# Shaping a nanobody against a DUF3572 protein

Our target is a DUF3572 domain-containing protein from a Hyphomicrobiales bacterium: MKVVNRLKVPRTKSGLNFQEAETVGAAGFSFLASEPEYFSRFASITGIDLSDVAETAGTREFLGGVLEYLMNDESLLLSFCQNNNFQPASVRSAQLILSGNNSEH

Our starting binder is a 119-residue nanobody: QVQLVESGGGLVQPGGSLRLSCAASGSFDLLLQMGWYRQAPGEQRESVASMDNTGFANYADSVKGRFTISRDNAKNTVALQMNSLKPEDTAVYYCHAAVLGEEGAEKYWGQGTQVTVSS

Predicted complex (target, then binder):
Amino acid sequence: MKVVNRLKVPRTKSGLNFQEAETVGAAGFSFLASEPEYFSRFASITGIDLSDVAETAGTREFLGGVLEYLMNDESLLLSFCQNNNFQPASVRSAQLILSGNNSEH
Amino acid sequence: QVQLVESGGGLVQPGGSLRLSCAASGSFDLLLQMGWYRQAPGEQRESVASMDNTGFANYADSVKGRFTISRDNAKNTVALQMNSLKPEDTAVYYCHAAVLGEEGAEKYWGQGTQVTVSS
């Protein structure tokens, strides 16, 4: 069992901390992975090498890319949000946190 | 190419517990996601729990705190520990996996196992 650091992280934007943003990103990856057509199109459009997925899928950079992809497809974004009970604004906030657009980090 | 074999279903009294297990076999590069769906008569199949290759788990709201999903990546298995079972949990439970191969992602389903919660 891996000991998880429990830190109180100040919210950076829209009430999300980094751990919450990673959770939204992980849900996004799981959503894309749930249907072959979703994942295949994601990989094609973003240019991700399928051989690298096992090593990269847990990284903040990868998860930020997942959310960025979802943000660029309104219909898919709304489906993701409905399936996971997220507000689109929360997905945008998580994407910004994970992509490093918060230059503080 | 990939087969999913479920086990562990059955009849149990309300408040009881069951553990479902599912093993994946065949030819694949990565199990992107494994998990469980369920379908009761006259209802749509719904997601119960899933876990991706990074270890992140998702649960339906109706089972949070009662069900626990786990994976053994070395054995390519997923398990669902179901505690505090209710009559509303009665359904056929299907193992599912999203599998990454050389030609992309594919989804596979087990044949299902019946879980019945009745006094």

The site is mostly helical. The target offers nonpolar side chains, including F29, P36, F39, L50, V53 and A57, alongside polar S30, S34 and acidic E35.

Every structure and outcome here is computed, and none is measured. Numbering runs sequentially along each chain and follows no antibody scheme. Each step edits the working design, meaning the best so far.

## 1. E106I+K107H

What verdict describes the predicted effect of E106I+K107H on binding? Decline.

In CDR3, K107 forms a salt bridge with target E35, hydrogen-bonds to the S34 backbone and rests on P36, which binder E106 only grazes. Neither replacement holds a steady contact, and the nanobody docks differently. Losing the positive charge may matter, but we cannot separate the edits.

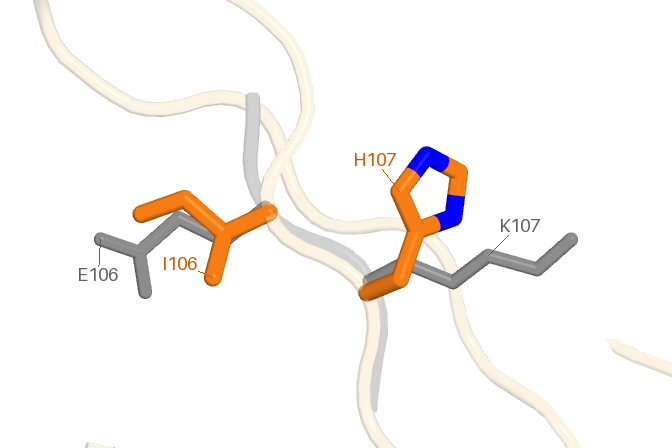
E106I+K107H, with the old binder overlaid on the new pose: old side chains are gray, new ones orange, and target residues blue, though none is near enough to appear here. These views use one predicted model apiece and draw its polar contacts as dashes; the text follows the consensus of the predictions, so the two can differ.

## 2. T54Y

True or false: T54Y is predicted to favor binding? False; it strongly disfavors it.

T54, in CDR2, lies against target A57. With tyrosine, no reliable binding arrangement emerges, perhaps because the rigid ring is too bulky here.

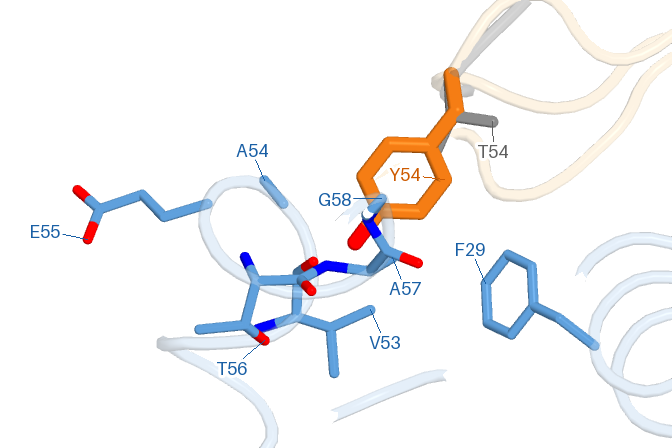
T54Y, overlaid on the earlier pose, near target F29, V53, A54, A57 and G58.

## 3. N53G+L100N

Is N53G+L100N expected to bind worse than the working design? Yes, far worse.

N53, in CDR2, only brushes the target, whereas L100, in CDR3, nestles against target F39, L50 and V53. The variant has no dependable placement. A polar amide probably suits that hydrophobic patch poorly, though glycine could also loosen CDR2.

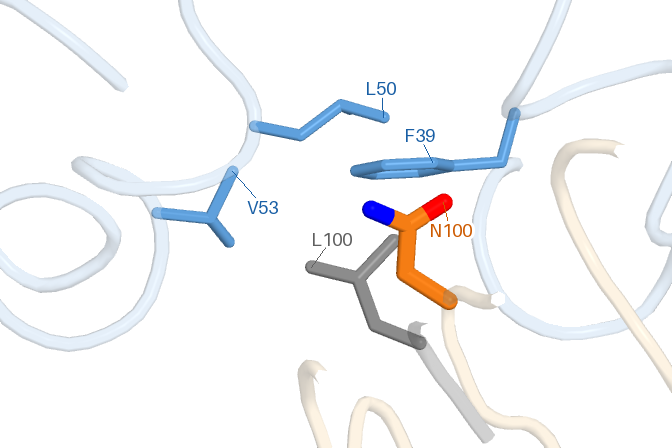
L100N, overlaid on the earlier pose, with target F39, L50 and V53.

## 4. L100S

If L100S goes in, is the modelled complex more or less stable? Much less stable.

Now position 100 changes alone, and the docking again becomes uncertain. Small, polar serine presumably cannot cover target F39, L50 and V53 as leucine does.

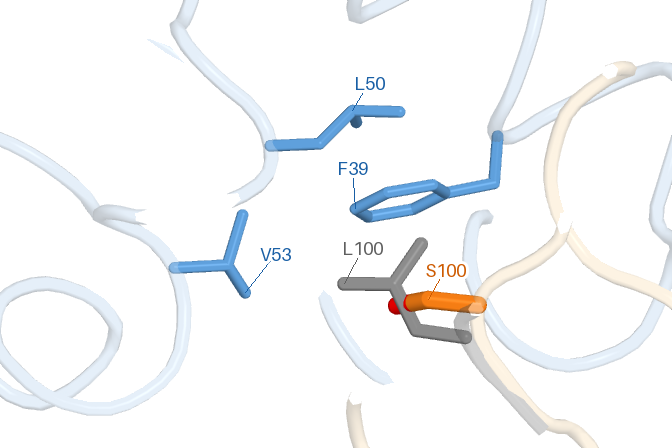
L100S, overlaid on the earlier pose, with target F39, L50 and V53.

## 5. L32Y+A105E

Does L32Y+A105E improve predicted binding, or is it a liability? It is a serious liability.

L32, in CDR1, meets target A33 and F39, while A105, in CDR3, meets target P36 and F39. The variant finds no convincing fit. Added bulk, a charge against nonpolar surface, or both could be responsible.

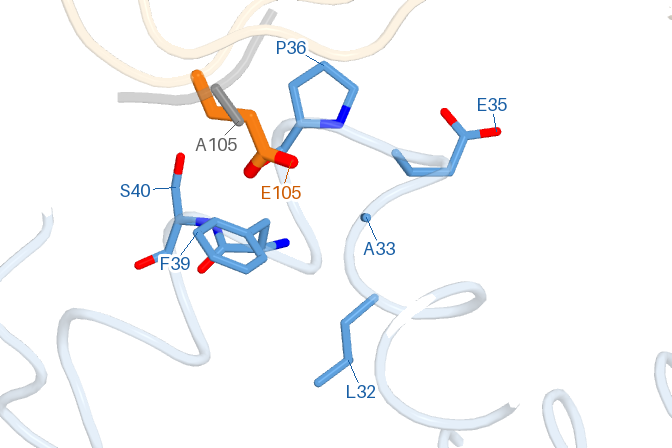
A105E, overlaid on the earlier pose, near target E35, P36, F39 and S40.

## 6. T54L+A98V

What does T54L+A98V mean for computed binding? Improvement.

Leucine keeps threonine's contact with target A57 and also reaches F29 and G58. In CDR3, A98 merely skims target A33, whereas valine sits against P36. Elsewhere, binder D52 picks up target S30, and binder A105 loses target F39. Broader nonpolar contact plausibly helps, though neither edit can take sole credit. Both enter the working design.

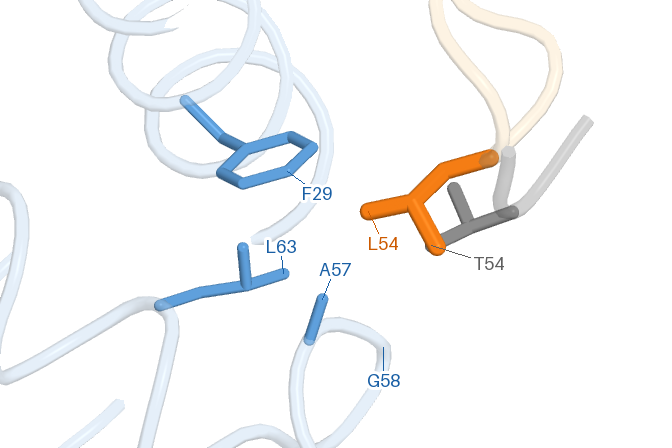
T54L with target F29, A57, G58 and L63.

## 7. L100R

True or false: L100R favors binding in the prediction? False; it is heavily unfavorable.

Leucine's fit against target F39, L50 and V53 gives way to an uncertain placement. Arginine has ample length, but its charge is probably costly to bury there.

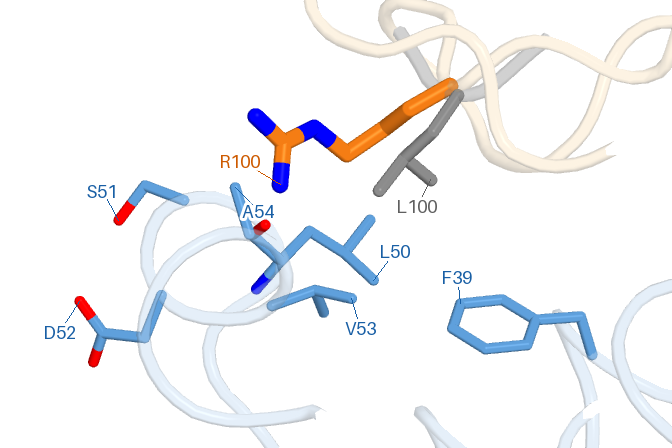
L100R, overlaid on the earlier pose, near target F39, L50, D52 and V53.

## 8. Q33N

Is Q33N predicted to bind worse than the working design? No, better.

Q33, in CDR1, hydrogen-bonds to the backbone and side chain of target S30 and leans on S34. The shorter asparagine only brushes target A33 and S34, and binder K107 loses its hydrogen bond to the target's S34 backbone. These contacts do not explain the gain. We carry Q33N forward.

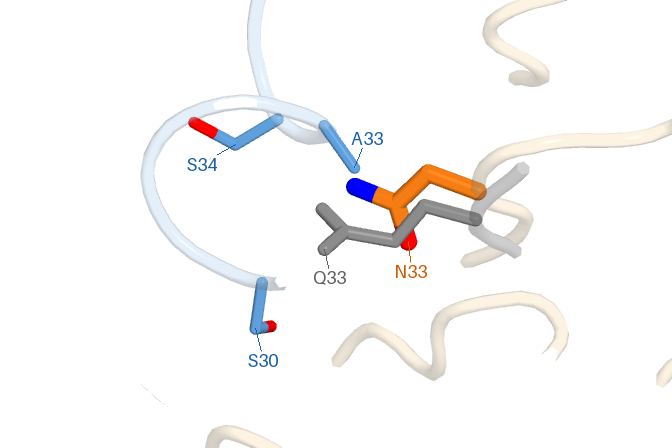
Q33N with target S30, A33 and S34.

## 9. L100H

With L100H, should we expect a more or less stable complex? A far less stable one.

No trustworthy arrangement replaces leucine's packing against target F39, L50 and V53. Histidine supplies bulk, but its flat, polar ring seems a poor match.

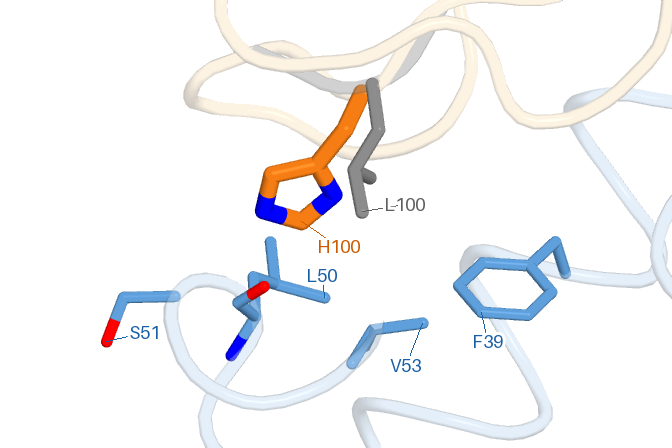
L100H, overlaid on the earlier pose, with target F39, L50, S51 and V53.

## 10. L54P

Is L54P a help or a liability for modelled binding? A major liability.

Proline still touches target F29 and A57 but loses G58, and binder L100 parts from target V53. Its constrained backbone may distort CDR2 and unsettle the neighboring interface.

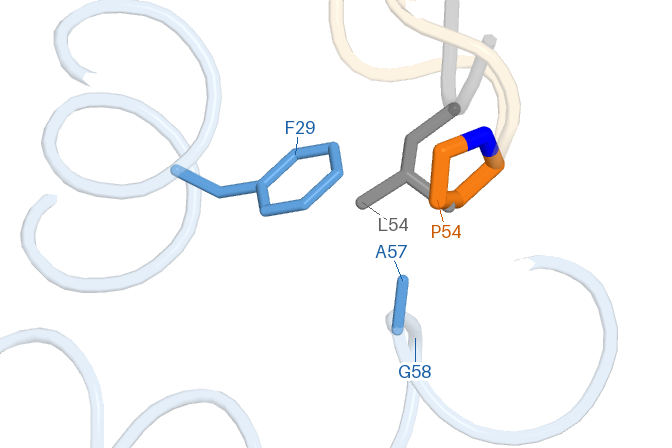
L54P with target F29, A57 and G58.

## 11. L30V

Which word sums up the predicted binding consequence of L30V? Decline.

L30, in CDR1, rests on target V53 and A54. With valine, the nanobody shifts and this position meets target T23 instead. The shorter, beta-branched side chain may lack the reach to hold the original fit.

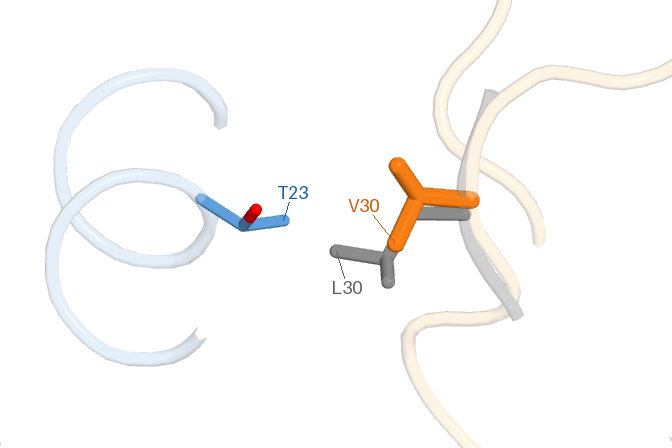
L30V, with the old binder overlaid on the new pose, beside target T23.

## 12. G104P

True or false: G104P is expected to favor binding? False; it disfavors it sharply.

G104, in CDR3, lightly contacts target S40 and L50. Proline lands against target S30 and S34 in a different binding orientation. Glycine may permit a loop shape that proline forbids, so even a residue with little contact can matter.

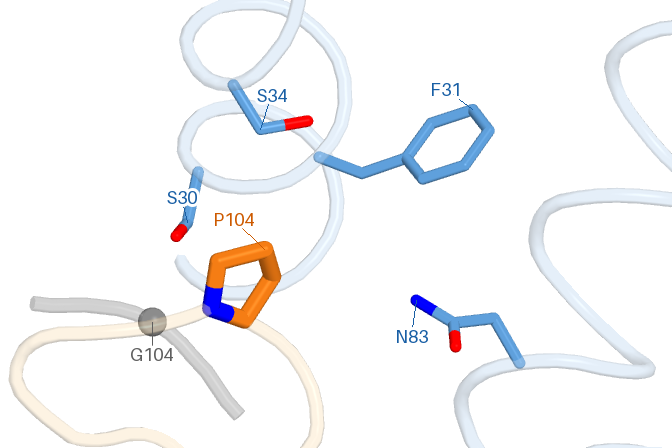
G104P, with the old binder overlaid on the new pose, near target S30, F31, S34 and N83.

## 13. L54D

Is L54D computed to bind worse than the working design? Yes, much worse.

Leucine covers target F29, A57 and G58, whereas the aspartate variant cannot be placed with confidence. Its carboxylate would likely shed water there without gaining a charged partner.

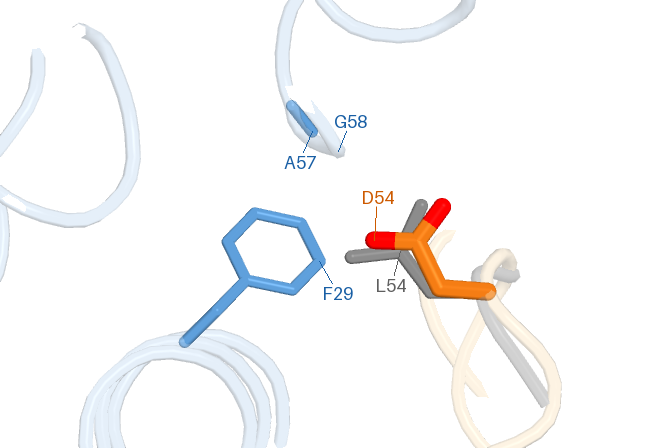
L54D, overlaid on the earlier pose, with target F29, A57 and G58.

## 14. L32T

Does L32T make the predicted complex more or less stable? Far less stable.

Binder L32 presses against target F39, and with threonine no clear docking emerges. The aromatic ring probably needs a longer, more hydrophobic partner.

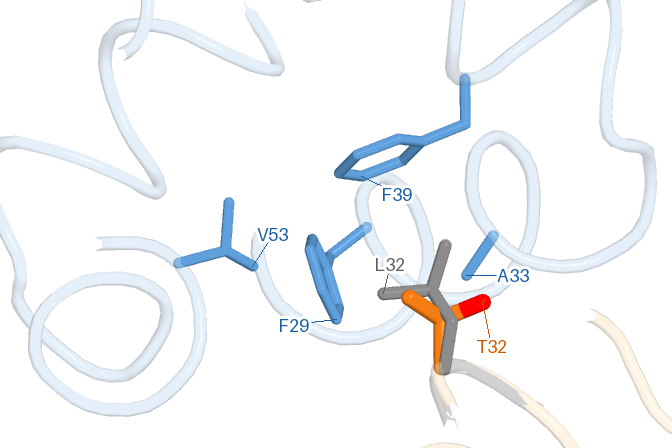
L32T, overlaid on the earlier pose, with target F29, A33, F39 and V53.

## 15. L30T

Does L30T improve expected binding, or is it a liability? It is a liability.

The nanobody binds in another orientation, with position 30 trading target V53 and A54 for T23. Threonine and valine share a shape but differ in polarity, and both fall short, which suggests that leucine's shape and reach matter.

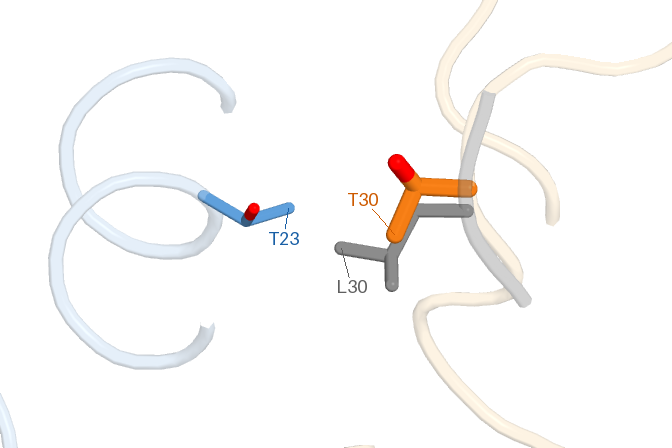
L30T, with the old binder overlaid on the new pose, beside target T23.

## 16. K107R

What is the predicted effect of K107R on binding? Improvement.

Arginine keeps lysine's salt bridge to target E35 and its contact with P36, and restores the hydrogen bond to the S34 backbone. The backbone of binder A105 also gains a hydrogen bond to target S40. Arginine's broad guanidinium group plausibly serves both the acid and the backbone at once. The edit stays.

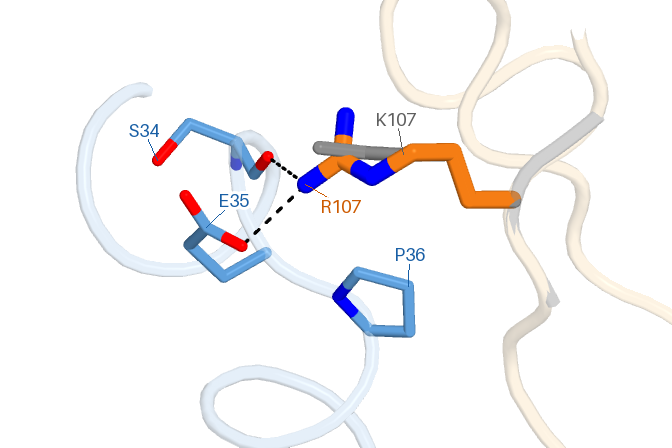
K107R with target S34, E35 and P36.

## What does this target want?

The best design carries Q33N+T54L+A98V+K107R and is predicted to bind far better than the start, with a confidently modelled interface: QVQLVESGGGLVQPGGSLRLSCAASGSFDLLLNMGWYRQAPGEQRESVASMDNLGFANYADSVKGRFTISRDNAKNTVALQMNSLKPEDTAVYYCHAVVLGEEGAERYWGQGTQVTVSS

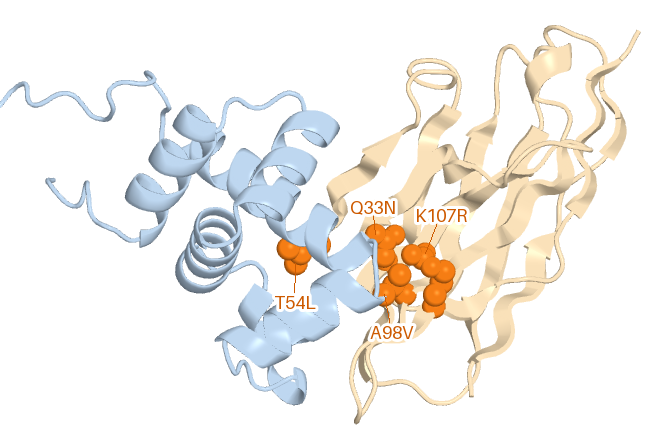
The final complex, with the target pale blue, the binder pale orange and side chains changed from the start as orange spheres.

The predictions favor leucines across the target's hydrophobic face: binder L100 on target F39, L50 and V53; binder L32 on target F39; binder L30 on target V53 and A54; and binder L54 on target F29, A57 and G58. Binder V98 adds contact with target P36, though its benefit is never tested alone.

Among polar positions, they prefer arginine at 107, facing target E35 and S34, and asparagine over glutamine at 33. Binder D52, F56 and N58 also contact target S30, but remain untested.

They disfavor polar or charged replacements at binder position 100, shorter side chains at 30 and 32, tyrosine or aspartate at 54, and proline at 54 or 104.